Shaping a minibinder against a Clostridium gasigenes protein

An arginine, with its long, positively charged side chain, sits on a helix of the DUF3775 domain-containing protein from Clostridium gasigenes. That protein is our target, and a 93-residue minibinder starts out with a loop against the arginine. Every structure and binding outcome here comes from a predictive model, not from measurement.

Target sequence: MKKLNEIKEIVVQTIKLSDEFHRFLGNNELKEKDDIKIRYSQEDLKERRKLSGYLESFDDDTVRAVQAIMYIGRDEIYSNKTYSDETEVWAKIEEKKKTLGFETKEIEVDQMVSKSPLGDYLRLGLKLLGL

Starting binder: GLKEILELAKKVAEAAKKLLEKGEEYTPPKQKYKYGRYYPFPTLTKEEAEKLLKKLLKQANKVIKALEEKGSVSMKDVPKLEEAAELLGIDPY

Folding the sequences together gives this model.
């Protein structure tokens, strides 16, 4: 099992990749003539794959921790709470992992990367956990 | 199309405005995911709900403004609108 600092570094990199993907999407405009059925260009999919591939490179427990941090950020959005004790931080992450369940790493990664506010949720999760 | 995106943005804006006018606690509806899983949301306090709803309204208005003024919208903003719709219990399509 990875240490909290290692999880923090993985979350920070995930945020960076998510921001790059969404910034890349910002280079595209939908116009009246465009076929909206094809949502992502091939370049968009390449950027998305950088993000999903990064997360898939880690073991199941690491992916579960990242997902838990994302949902801590989502569920306590705009909260002023913080957790500064490492034992309390781990307890919060483990509690969230239990409520989320887990299918396969690839399914959970796909679910995370499909959420547009992934980076925002992770930022808030880090803040709330004092990481 | 763009017409469907504009209609969605107007629904999101209207819903966010109505909830802001109520000024109450708010529980976003649970989100449905591919494999039949649901993730419940906690109930947001009045203050937390206000902050969220103002953000969602701003996101919807940005899309409305882009479509009405330019006839186009950034692909960056469409997924944000869709997540906003989900947080308000609006089917995005």

That arginine is target R74. The binder's strands lie near target L100 to K115, while its first helix and the stretch around its third meet target L25 to R39. Each step edits the template, meaning the best binder so far, and is compared with it.

What does F41Y/L44Y do in the loop beside the arginine? It comes out ahead in the prediction and becomes the template. Binder Y41 rests against target R74 as the phenylalanine did, while Y44 hydrogen bonds to the backbone of R74, where leucine had no lasting contact. That bond may explain the gain, but the edits are not tested separately.

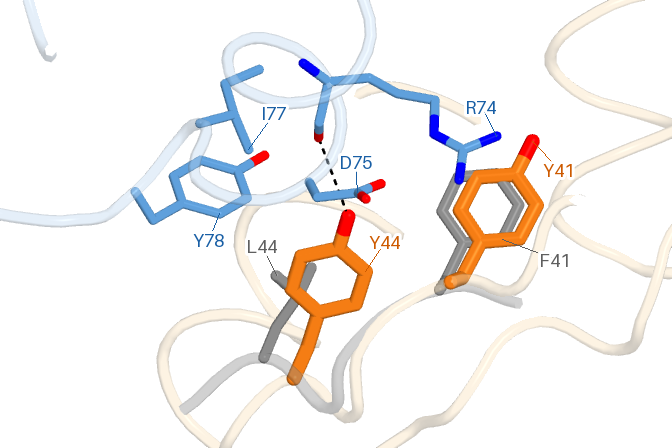
F41Y/L44Y near target R74, D75 and Y78, with old side chains gray, new ones orange and target residues blue. Each close-up shows one of several predicted models, with close polar atoms joined by dashes; only those that persist from model to model count as bonds in the text.

How does P79A fare in the third helix? Computed binding goes up sharply, and the edit is kept. The proline leaned on target S116, whereas alanine hydrogen bonds to it through the backbone. Nearby, binder S74 and M75 gain contacts with target G26 and L25. A small, helix-friendly residue probably lets this segment settle closer.

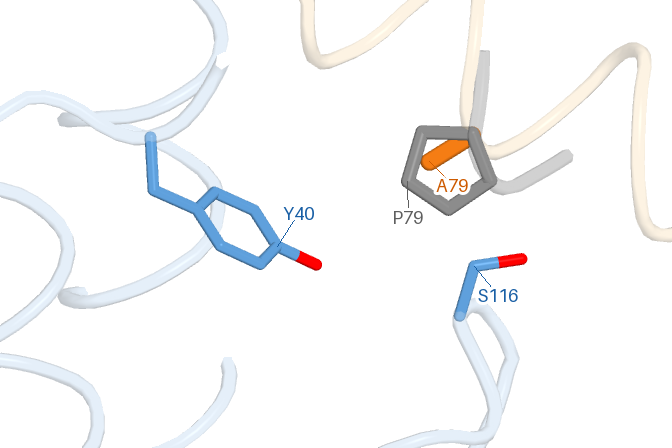
P79A with target Y40 and S116.

What about K55Y/K76W, in the second and third helices? Predicted affinity is about the same, so the template stays. Binder position 55 has no stable target contact either way. W76 keeps the lysine's contacts with target L25 and G26 and reaches H22 and S116, but binder A79 loses its bond to S116, perhaps cancelling any benefit.

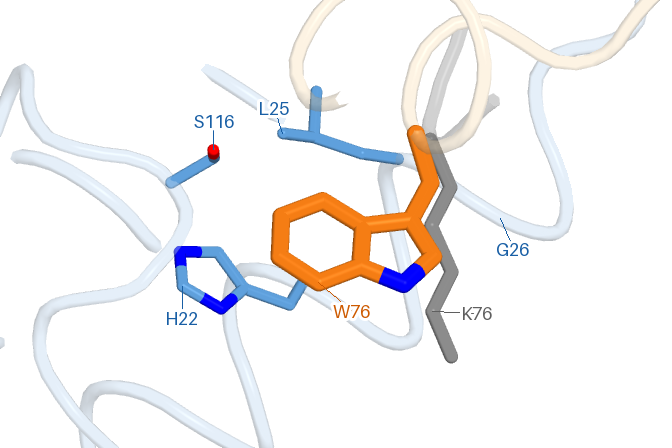
K76W with target H22, L25, G26 and S116.

What happens with V73F, in the loop before the third helix? It is expected to hurt badly and is dropped. Phenylalanine keeps the backbone bond to target L30 and presses on that residue, but loses valine's backbone bond to target E29. Binder L2, S74 and M75 also lose contacts, suggesting that the ring crowds a close fit.

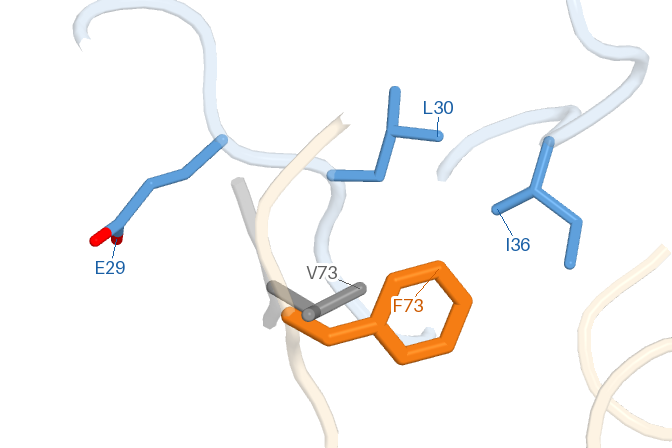
V73F with target E29, L30 and I36.

How does the third helix respond to E82D? The edit is predicted to be harmless but no improvement, and is not kept. Aspartate is shorter than glutamate, yet still forms the salt bridge to target R39, which seems to be enough here.

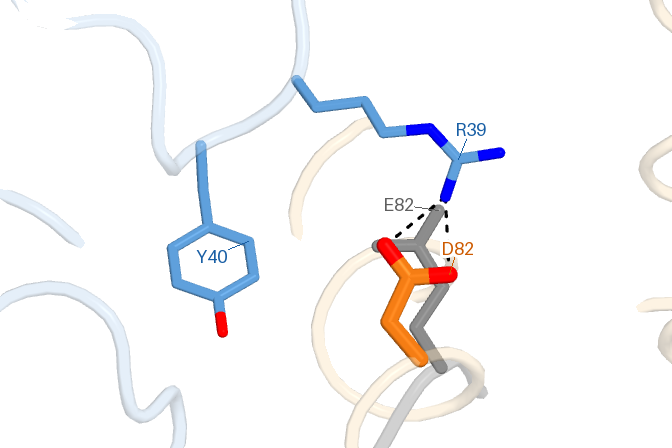
E82D with target R39 and Y40.

What comes of K34H/A79I? The pair falls far behind in the prediction and is discarded. In the first strand, histidine gives up the lysine's salt bridge to target D110. Isoleucine lies against target S116 without alanine's backbone bond. Either the lost charge or the added bulk could be responsible.

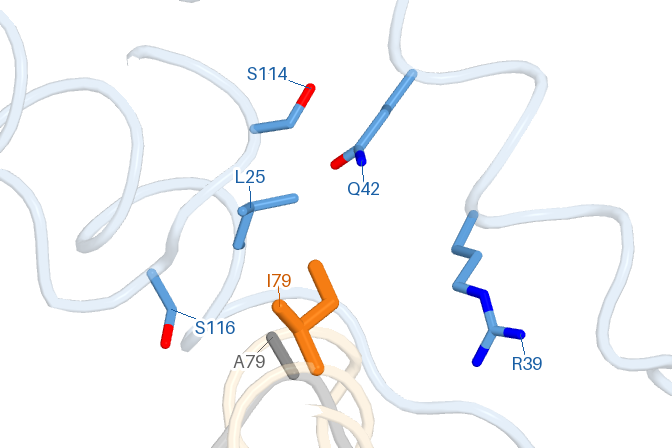
A79I with target L25, R39 and S116.

And L2N/L52S, in the first and second helices? Computed binding goes down, so the template stands. Polar N2 stays against target K31 and E32 but leaves the hydrophobic L30, which leucine touched. S52 keeps both the backbone bond and the packing with target Y78. Removing hydrophobic surface may be the cost, though neither edit can be singled out.

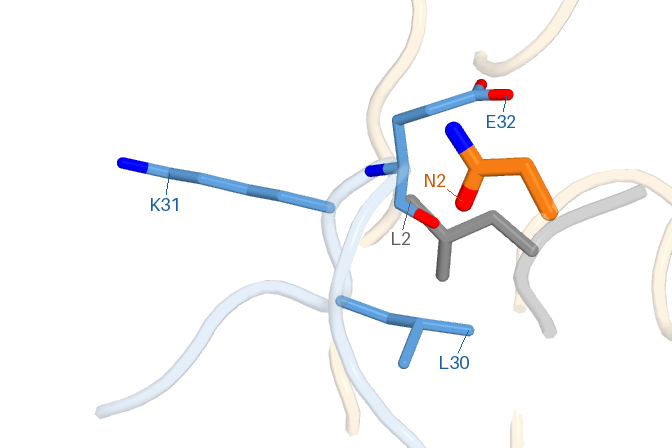
L2N with target L30, K31 and E32.

Where does Y41P lead? Predicted affinity is much lower, and the edit is rejected. Proline still touches target R74, but binder P40 and Y44 lose their hydrogen bonds to that arginine. Proline restricts the backbone and probably bends the loop out of register, while also removing an aromatic ring, a good partner for arginine.

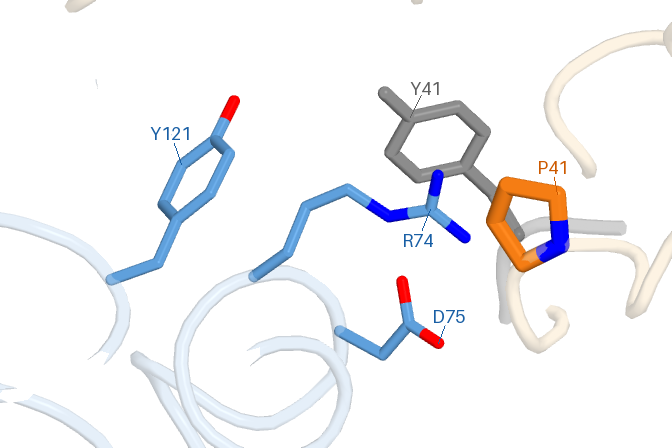
Y41P with target R74, D75 and Y121.

What is the effect of L52Y? It is predicted to be very harmful and is left out. Leucine packed against target Y78 and bonded to it through the backbone, whereas tyrosine only grazes it. Even serine held those contacts, so the larger ring may simply not fit.

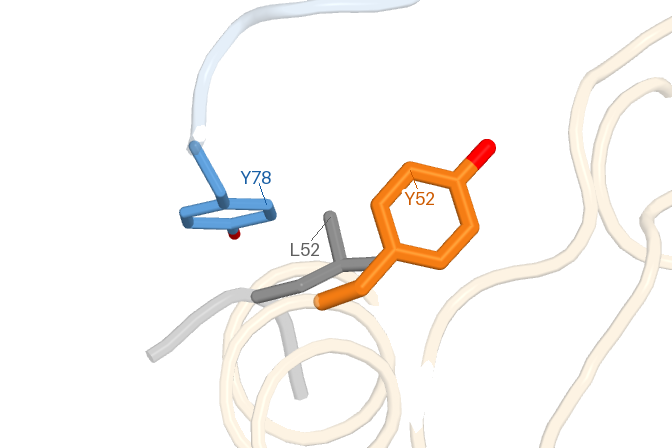
L52Y with target Y78.

How does K34Y/V73N turn out? It comes out far behind in the prediction and is abandoned. The template's lysine paired with target D110, and its valine made backbone bonds to target E29 and L30. The variant cannot be placed reliably on the target, so there are no new contacts to explain the result.

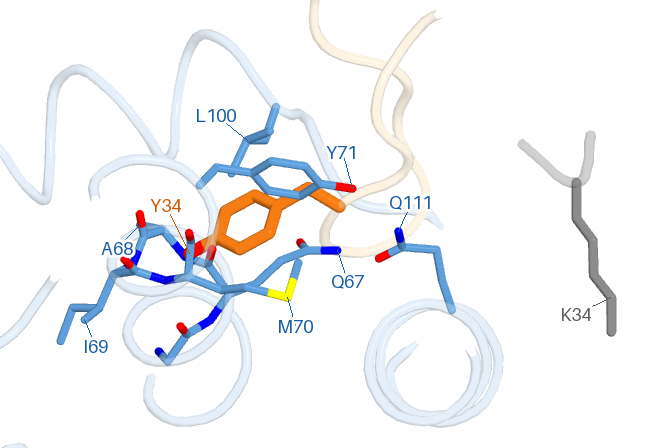
K34Y, with the variant laid onto the earlier design's pose, near target Q67, Y71, L100 and Q111.

What follows from I64A/A79P? The pair is expected to hurt, and the template is unchanged. Binder position 64, in the second helix, makes no sustained target contact before or after. The returning proline merely brushes target Y40 and S116, and the neighboring contacts with target G26 and L25 that arrived with alanine disappear. This fits the earlier preference for A79, though I64A may contribute.

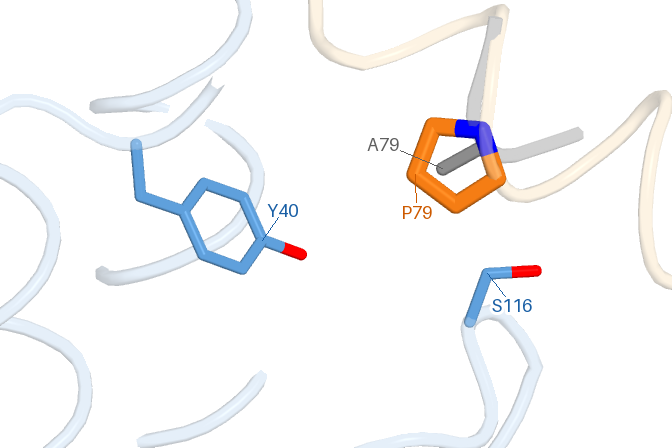
A79P with target Y40 and S116.

What does M75T do in the third helix? Computed binding holds about level, and methionine stays. It lies against target L25, N28, L30, R39 and Y40. The shorter threonine loses L30 and the backbone bond to L25 but adds hydrogen bonds to N28, apparently an even trade.

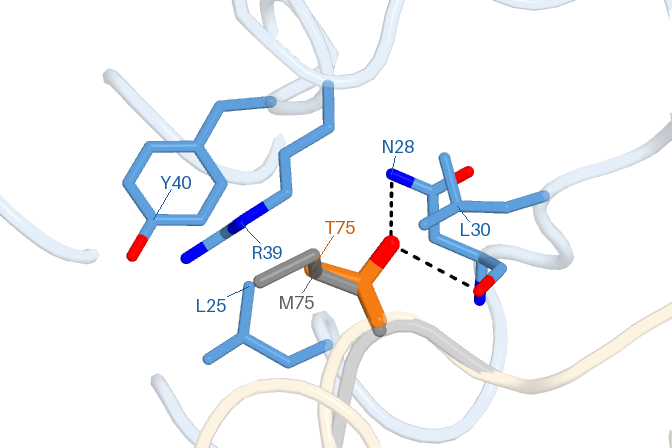
M75T with target L25, N28, L30, R39 and Y40.

And M75W at the same position? This edit is predicted to be helpful and joins the template. Tryptophan gives up target Y40 and the backbone bond to L25, but still packs with L25, N28, L30 and R39, and now reaches I36. Its broad ring probably covers this partly hydrophobic patch better. Farther away, binder Q31 and Y33 gain hydrogen bonds, while Y39 and Y44 lose theirs to target R74.

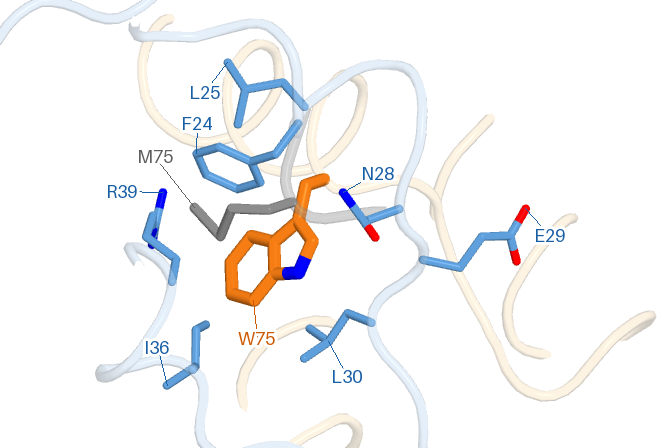
M75W with target L25, N28, L30, I36 and R39.

How does the first strand take Q31G/Y33F? Predicted affinity is far lower, so neither edit is retained. Glycine loses the glutamine's hydrogen bonds to target Y71, R74 and K115. Phenylalanine still touches target Q111 but, lacking a hydroxyl, loses the tyrosine's bonds to D110 and Q111. The polar network likely matters, though each edit's share is unknown.

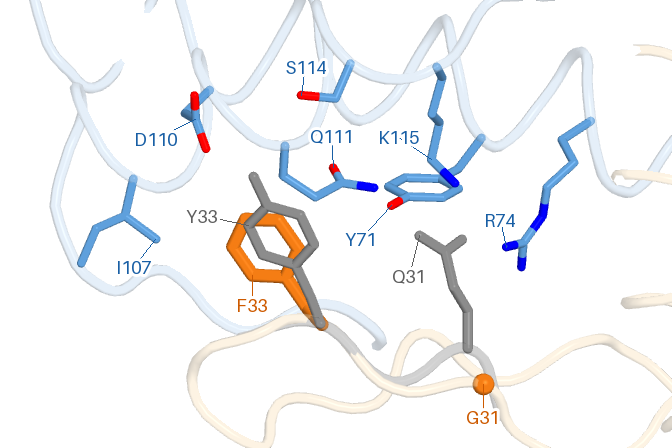
Q31G/Y33F with target Y71, R74, D110, Q111 and K115.

What about R37V in the second strand? It comes out behind in the prediction and is set aside. The arginine formed a salt bridge with target E108 and hydrogen bonded to the backbone of L100 and G101. Valine keeps only the contact with target E103, presumably lacking the reach and charge this acidic spot favors.

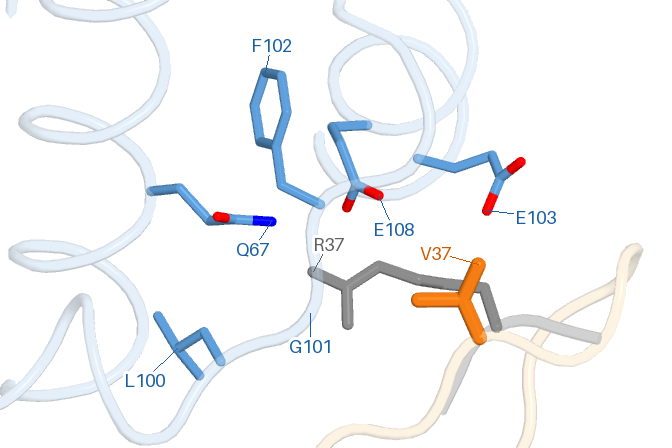
R37V with target L100, G101, E103 and E108.

What happens with W75Q? Computed binding goes down steeply, and tryptophan remains. Glutamine still touches target L25, N28 and L30 and bonds to the backbone of R39, but no longer packs with I36 or R39. Threonine, also polar, matched methionine, so the loss probably reflects reduced coverage more than polarity alone.

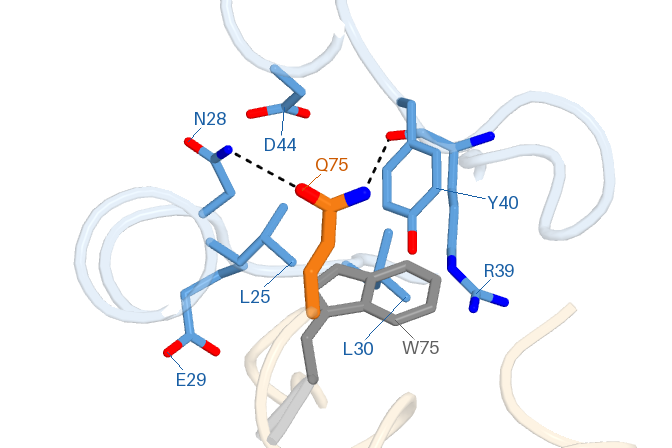
W75Q with target L25, N28, L30 and R39.

How does S72F fare in the loop before that helix? It is expected to make little difference and is not adopted. Phenylalanine replaces serine's hydrogen bond to target E29 with packing and still touches K31, while binder K70 loses its salt bridge to E29. The added surface may offset the lost polar contacts.

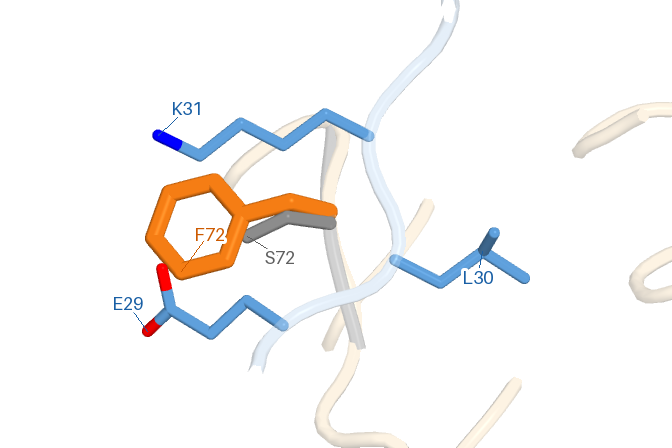
S72F with target E29, L30 and K31.

What does Y38V change in the second strand? Predicted affinity hardly moves, and the template is retained. Tyrosine and valine both only skim target L100, so this side chain seems to contribute little to the interface.

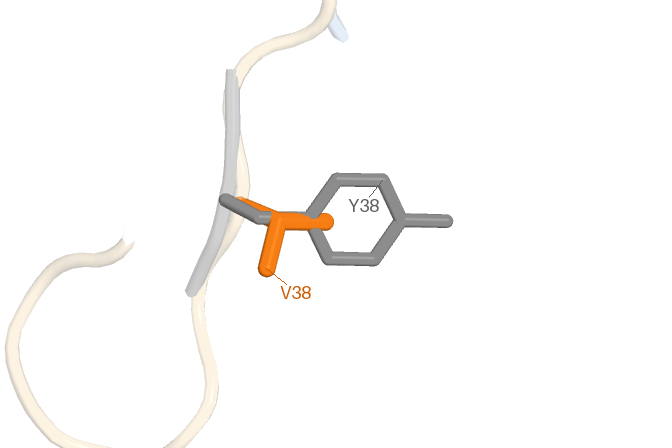
Y38V, with no target residue close enough to be drawn.

And E82D, now that the binder carries W75? Here it is predicted to be harmful and is not kept. Glutamate bridges to target R39, but this time aspartate makes no lasting contact. W75 also lies against R39 and may hold it beyond the shorter side chain's reach, so an edit's effect can depend on its neighbors.

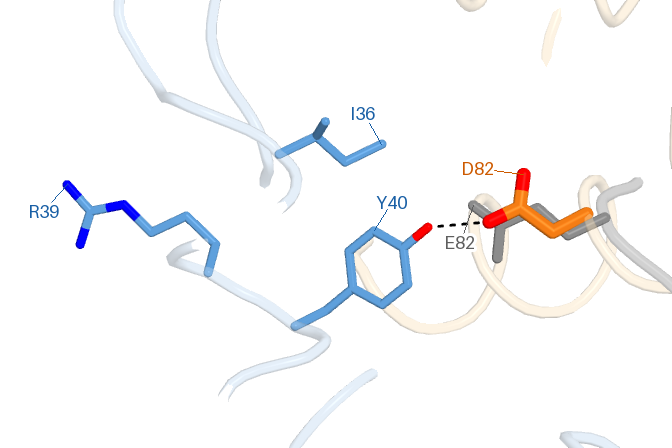
E82D with target I36, R39 and Y40.

The best design overall carries F41Y/L44Y/M75W/P79A. Its predicted binding is far better than the starting binder's, and its interface is modelled with confidence.

Final binder: GLKEILELAKKVAEAAKKLLEKGEEYTPPKQKYKYGRYYPYPTYTKEEAEKLLKKLLKQANKVIKALEEKGSVSWKDVAKLEEAAELLGIDPY

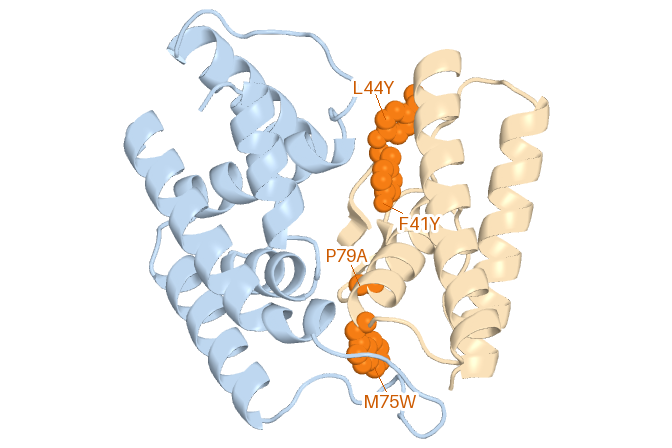
The final complex, with the target pale blue, the binder pale orange and side chains that differ from the start as orange spheres.

For this target, the predictions favor tryptophan at binder position 75, spread across target L25, L30, I36 and R39, and a small alanine at 79 near target S116. Valine at 73 suits the close backbone pairing with target L30, and leucine at 52 suits target Y78. Beside target R74 and D75, they favor tyrosines at binder 41 and 44, a gain seen only as a pair.

The polar contacts call for long, complementary side chains: binder R37 for target E108 and binder E82 for target R39. Binder K34, Q31 and Y33 also look worth keeping, as does L2, although they were only changed in paired edits. Binder positions 38 and 72 appear tolerant. The predictions argue against proline at 41 or 79, aromatic rings at 52 or 73, glutamine at 75, and shortening the side chains that reach the target's charges.